# Fitting a minibinder to an acidic, loop-rich surface

This site asks a binder to pair with many carboxylates, all well solvated by water, while covering the nonpolar side chains scattered among them. Much of the surface is loop, where backbone groups also offer hydrogen bonds. The target is a Regulator of ribonuclease activity B domain-containing protein from Gordonia.

Target sequence: MTSDTPGTSGLRHKLGRLFGSTARAVRVPNVDDDDLHVIVRSDDDATASSTVLEAAGFDSDRKVVLRHLLELPETALDDAAASAALEGYSEGEVLPDDPAPSDGGLLLALVRVQSVDARTVSQERSRIASLASRSGGRGLGWALLDVPVASSTDTRR

Starting minibinder, 66 residues: PPLTPAQRRRFRRSLRRYQEYTEAFIEAGESRPAIRALIVQALRWARFLGDEASIAESERQLRALA

Co-folded model of the target and the binder:
Amino acid sequence: MTSDTPGTSGLRHKLGRLFGSTARAVRVPNVDDDDLHVIVRSDDDATASSTVLEAAGFDSDRKVVLRHLLELPETALDDAAASAALEGYSEGEVLPDDPAPSDGGLLLALVRVQSVDARTVSQERSRIASLASRSGGRGLGWALLDVPVASSTDTRR
Amino acid sequence: PPLTPAQRRRFRRSLRRYQEYTEAFIEAGESRPAIRALIVQALRWARFLGDEASIAESERQLRALA
Repeated sequence: MTSDTPGTSGLRHKLGRLFGSTARAVRVPNVDDDDLHVIVRSDDDATASSTVLEAAGFDSDRKVVLRHLLELPETALDDAAASAALEGYSEGEVLPDDPAPSDGGLLLALVRVQSVDARTVSQERSRIASLASRSGGRGLGWALLDVPVASSTDTRR
Repeated sequence: PPLTPAQRRRFRRSLRRYQEYTEAFIEAGESRPAIRALIVQALRWARFLGDEASIAESERQLRALA
């Protein structure tokens, strides 16, 4: 197996600037980054993590922001957020495309940076589902967020 | 612990979004529970920031919905 890498300057020009599902972020994201965007989204808890990740073409070897969305009774929201913080989750932003809460419920977004694959996403979904159930609420789905992809390796021009 | 500058920017963005959504939902005539949910979220983010003016406004809005 030979590497025909675009390491030479001339070759990088021929390969262009952007590759769809093979594009990768150049830095590790932080939950506080203001340029995070959704790269994978599942709006129900019934679809298997592997099915969602495969459909998105997600590469499983880098860190991203894992996001869970919960609907909880107002009275449980702060305690649930505190419990999630013990597991390293921060409270994230509600996104424009999130569903509206049902009567009496509030949305809680929980975010954490980690490496993900189908197994680790499934483990965290189970942990968060347990938290939602103990809090009298339910999970509404999950997402992966990432920072913008580098436009090209020749940005020095 | 005190907020980092990045956390403070994120929290301000969240507060502004909830305030804007609240205004939009009121103008659109959305349901009282939906409007209330947005005001409660704005209040929570205002409290994370220590923004006393925003806290007072969200509390006033909640009382007006009661």

The binder meets the target through helices 1 and 2. Each candidate is made from, and compared with, the best design so far, called the reference. All structures and binding outcomes here are computational predictions, not assay results.

## 1. Q41H and W45R

On binder helix 2, Gln41 hydrogen-bonds to the backbone of target Leu107, and Trp45 lies against target Glu91 and Gly92. The predicted effect of Q41H with W45R on binding is an improvement, and this candidate becomes the reference.

Binder Arg45 forms salt bridges with target Glu91 and Glu93 and a hydrogen bond to the Gly92 backbone, while binder His41 grazes target Val94 and Leu107. A cation plausibly suits this acidic loop better than an indole, although neither change can be credited alone.

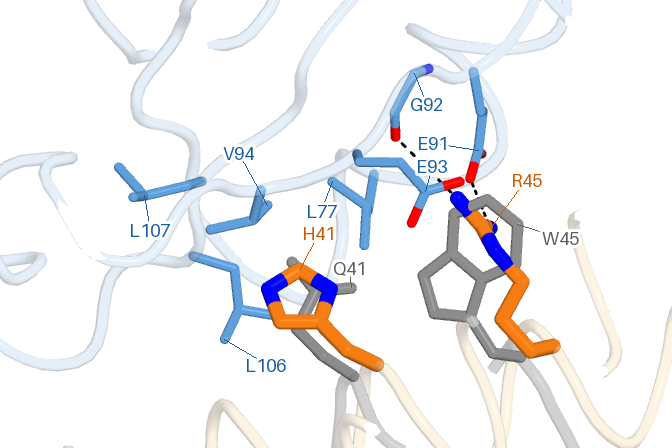
W45R and Q41H near target Glu91, Gly92, Glu93, Val94 and Leu107, with old side chains gray, new ones orange and target residues blue. Dashes in these pictures mark polar contacts in a single prediction; a bond that most other predictions lack is treated as absent in the text.

## 2. H41M

Binder His41 lightly touches target Val94 and Leu107. Consider H41M, which is predicted to worsen binding greatly.

Methionine settles against target Val94, but binder Arg45 loses its salt bridge to target Glu93. Nonpolar contact apparently cannot replace the shape or polarity of the imidazole.

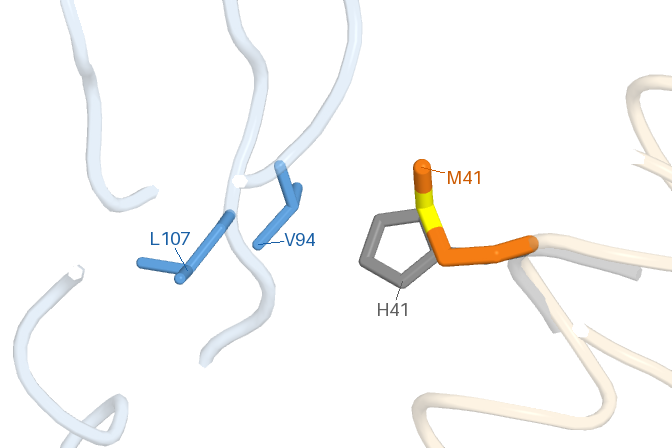
H41M beside target Val94 and Leu107.

## 3. F48R

Binder Phe48, on helix 2, rests against target Glu91. Swap in F48R and the binder is expected to bind about as well as the reference, which is retained.

The arginine finds no lasting partner. Binder His41 engages target Val94 and Leu107 more closely, but binder Arg10 and Arg45 lose salt bridges, so gains and losses may cancel.

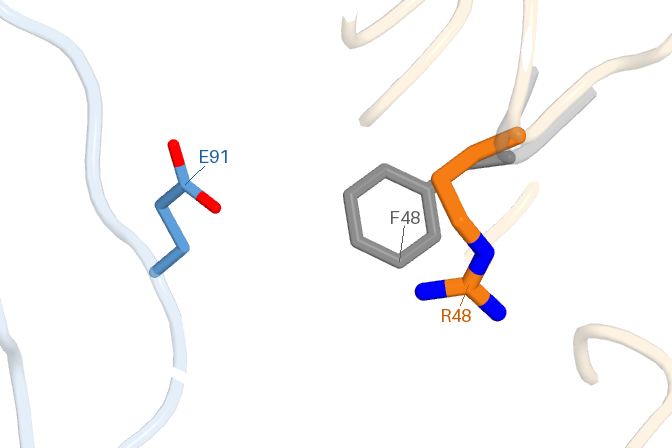
F48R beside target Glu91.

## 4. R10Q and R45V

Binder Arg10, on helix 1, pairs with target Asp32 and Glu93, and binder Arg45 with target Glu91 and Glu93. The computed effect of R10Q with R45V is a large reduction in binding.

The candidate cannot be placed reliably on the target. Lost charge pairing is a likely cause, though each change's share is unknown.

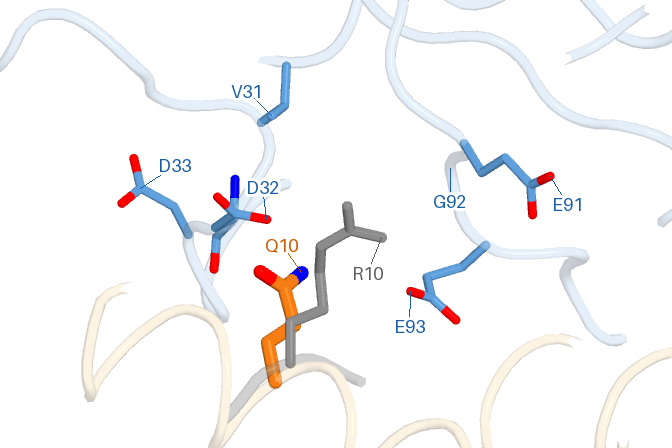
R10Q laid onto the reference pose, near target Asp32, Glu91 and Glu93.

## 5. F11H and V40Y

Binder Phe11, on helix 1, brushes target Glu91, while binder Val40, on helix 2, contacts target Glu74 and Leu106. Consider F11H with V40Y, which worsens predicted binding.

The tyrosine keeps valine's partners, but the histidine makes no stable contact, and binder Arg10 and Arg45 both lose their pairing with target Glu93. Either change could be shifting the helices against the site.

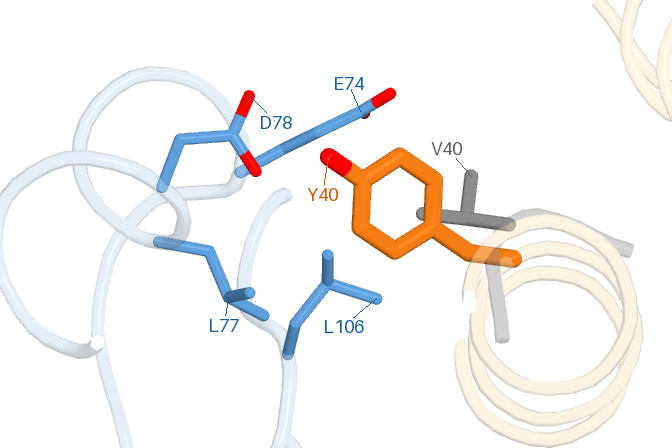
V40Y among target Glu74, Leu77, Asp78 and Leu106.

## 6. H41S

Binder His41 sits just within reach of target Val94 and Leu107. Swap in H41S and the design ends up a far weaker binder in the prediction.

Serine holds neither residue, and binder Arg45 parts from target Glu93. Binder Tyr18 gains contact with target Val94, which seemingly cannot compensate for the missing ring.

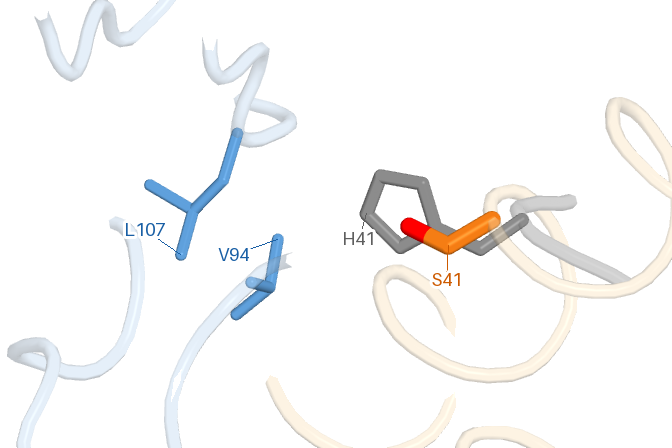
H41S beside target Val94 and Leu107.

## 7. R44Q

Binder Arg44, on helix 2, lies along target Leu77 and forms salt bridges with Asp78 and Glu91. The effect of R44Q on modelled binding is a large reduction.

No dependable bound arrangement emerges. Glutamine is shorter and neutral, so it probably cannot link the target's helix and loop carboxylates.

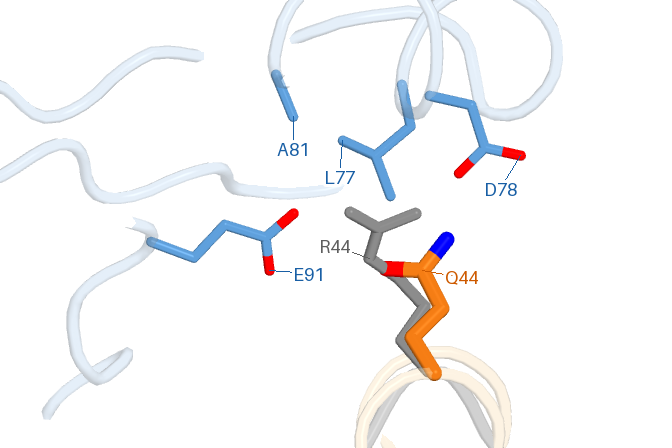
R44Q laid onto the reference pose, near target Leu77, Asp78, Ala81 and Glu91.

## 8. R44Y

The same binder arginine, between target Leu77, Asp78 and Glu91, now becomes aromatic. Consider R44Y, which is expected to weaken binding sharply.

The binder's placement is again uncertain. Since neither an amide nor a large ring substitutes, positive charge with long reach appears to matter here.

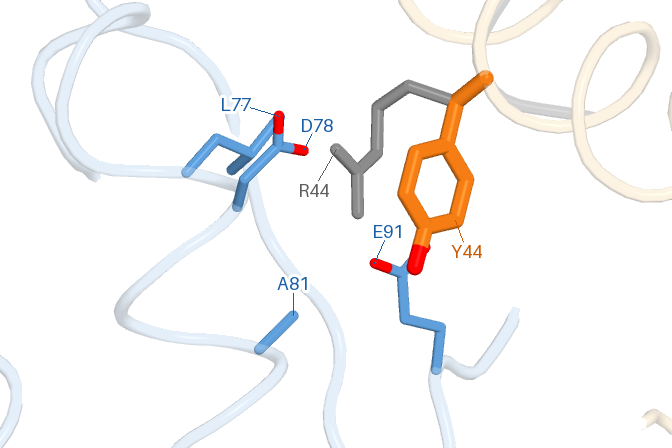
R44Y laid onto the reference pose, near target Leu77, Asp78, Ala81 and Glu91.

## 9. Q7N and H41L

Binder Gln7, on helix 1, contacts target Asp32, and binder His41 skims target Val94 and Leu107. Swap in Q7N and H41L, and predicted binding ends up weaker.

Asparagine scarcely reaches target Asp32, leucine meets target Val94, and binder Arg10 and Arg45 release target Glu93. This fits a preference for histidine over nonpolar chains, although Q7N may contribute.

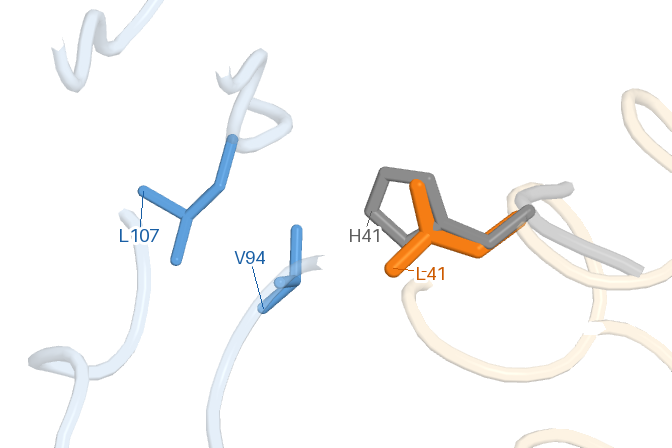
H41L beside target Val94 and Leu107.

## 10. A24I and H41S

Binder Ala24, on helix 1, has no persistent target contact, while His41 borders target Val94 and Leu107. The predicted effect of A24I with H41S is a large loss of binding.

The complex is too uncertain for contacts to be assigned. H41S alone is strongly unfavorable, so little can be inferred about the isoleucine except that it provides no rescue.

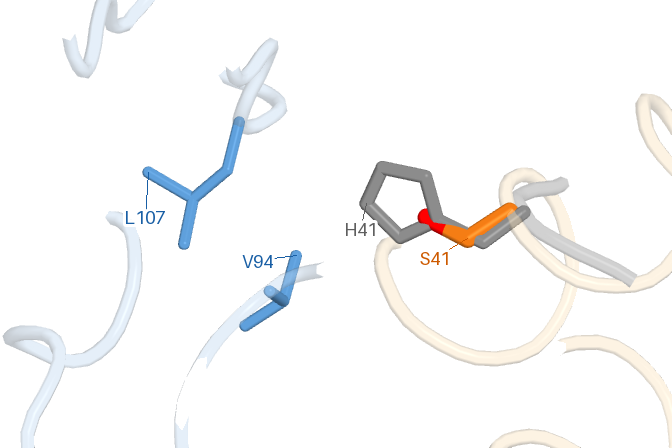
H41S with target Val94 and Leu107.

## 11. S14E

Binder Ser14, on helix 1, hydrogen-bonds to target Glu93. Consider S14E, which greatly improves computed binding and is carried into the reference.

The new glutamate lies against target Glu93 despite their like charges, and binder Arg10 and Arg45 lose their salt bridges to that residue. Meanwhile, binder Arg10 gains a hydrogen bond to target Ser90, binder Arg13 bonds to the backbone of target Asp32, and binder His41 closes on target Val94. The interface may settle differently, but these contacts do not readily explain so large a gain.

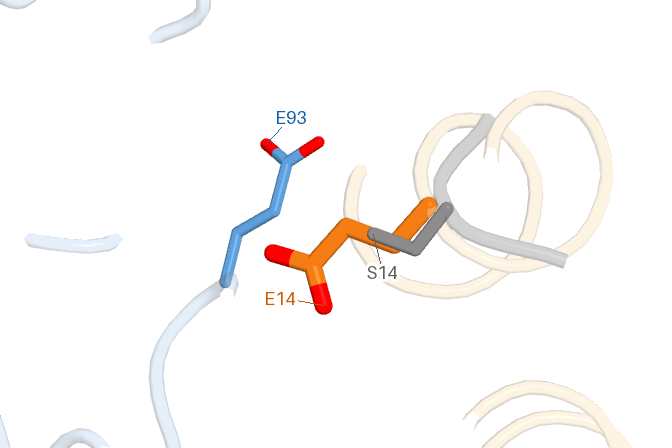
S14E beside target Glu93.

## 12. A6L and Q7I

On binder helix 1, Ala6 sits against target Asp32, which binder Gln7 now only grazes. Swap in A6L and Q7I, and the binder is predicted to bind far more weakly.

Both new side chains make only glancing contact with target Asp32, and binder Phe48 leaves target Glu91. Hydrophobic bulk probably suits this charged loop poorly.

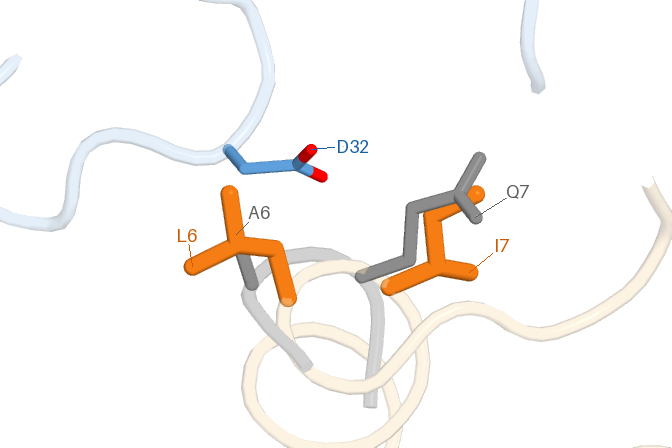
A6L and Q7I beside target Asp32.

## 13. F48R

In the reference carrying S14E, binder Phe48 still leans on target Glu91. The effect of F48R on predicted binding is neutral, and phenylalanine stays.

Arginine again has no steady partner, and binder His41 loses a hydrogen bond to the backbone of target Leu107. Extra positive charge seems to offer little when unpaired.

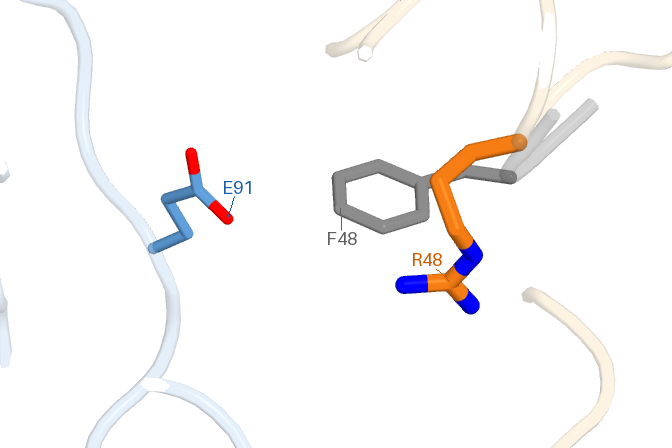
F48R with target Glu91.

## 14. A6I

Binder Ala6 presents a small side chain to target Asp32. Consider A6I, which makes modelled binding much worse.

Isoleucine keeps that contact, but binder Arg13 loses its hydrogen bond to the backbone of target Asp32. The branched nonpolar chain may displace the loop or hinder its hydration.

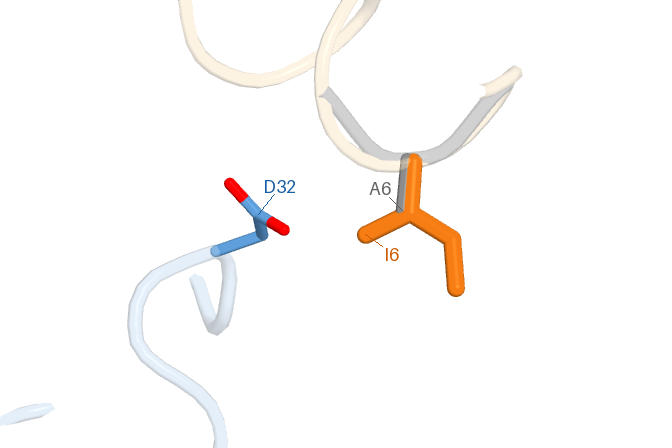
A6I beside target Asp32.

## 15. Q7E and R10K

Binder Gln7 brushes target Asp32. Binder Arg10 forms a salt bridge with that aspartate and hydrogen-bonds to target Ser90 and the Glu91 backbone. Swap in Q7E and R10K, and expected binding ends up far weaker.

The glutamate has no stable contact. Lysine touches target Val31 and Asp32 and keeps the backbone bond, but lacks the salt bridge and the bond to target Ser90. Guanidinium geometry may matter, though the added negative charge could also be responsible.

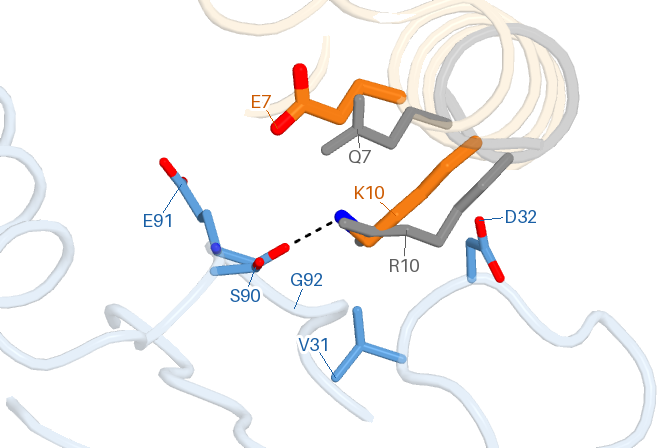
R10K and Q7E near target Val31, Asp32, Ser90 and Glu91.

## 16. A6D

Binder Ala6 adjoins target Asp32. The computed effect of A6D on binding is neutral, so the reference stands.

Aspartate preserves the contact despite its like charge. This suggests that the position is more sensitive to hydrophobic bulk than to negative charge.

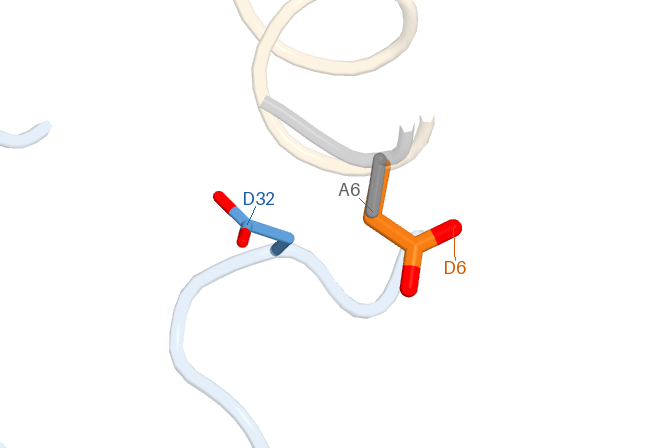
A6D beside target Asp32.

## 17. A37N

Binder Ala37, on helix 2, only just reaches target Leu106. Consider A37N, which improves predicted binding and gives the new reference.

Asparagine fits against target Pro101, Leu106 and Leu107 and hydrogen-bonds to the Leu107 backbone. Binder Tyr18 gains contact with target Glu93 and Val94, and binder Phe25 with target Pro96, although binder Arg10 releases target Ser90. The amide likely fills spare room while satisfying a backbone group.

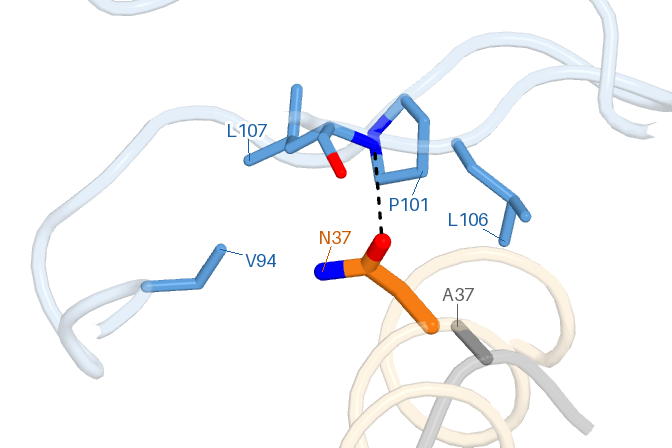
A37N among target Val94, Pro101, Leu106 and Leu107.

## What the target wants from a binder

Candidate 17 is the best design overall. It carries S14E, A37N, Q41H and W45R, and its predicted binding is far better than that of the starting design.

Final sequence: PPLTPAQRRRFRRELRRYQEYTEAFIEAGESRPAIRNLIVHALRRARFLGDEASIAESERQLRALA

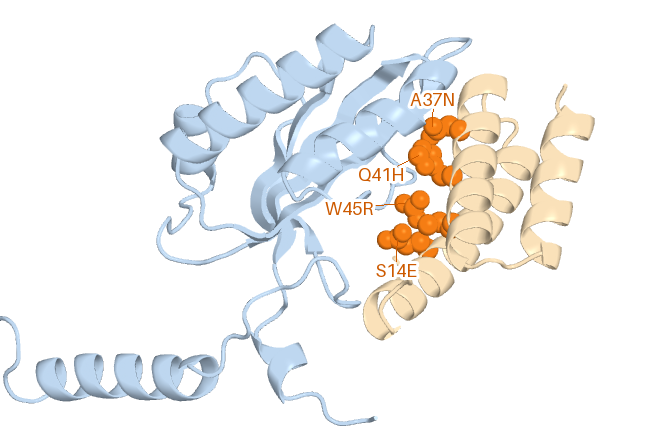
The final complex, with the target pale blue, the binder pale orange and side chains that differ from the start as orange spheres.

The predictions favor arginines placed to meet particular carboxylates. The clearest case is binder Arg44, which spans target Asp78 and Glu91. Binder Arg10 at target Asp32 and binder Arg45 at target Glu91 also appear important, though they are changed only in combinations. Binder Arg17 and Arg36 pair with target Glu93 and Glu74, respectively, but are untested.

Near the backbone of target Leu107, the predictions favor side chains that both fill space and hydrogen-bond, as binder Asn37 and His41 do. The binder's aromatic Tyr18, Tyr21 and Phe25, also untested, cover the target loop from Glu93 to Pro96. Glutamate is preferred to serine at binder position 14, for reasons that remain unclear.

The predictions disfavor neutral replacements for binder Arg44, small or purely nonpolar replacements for His41, and bulky hydrophobic residues at position 6. An unpaired arginine at binder position 48 brings no predicted benefit, so the placement of charge appears to count for more than its total.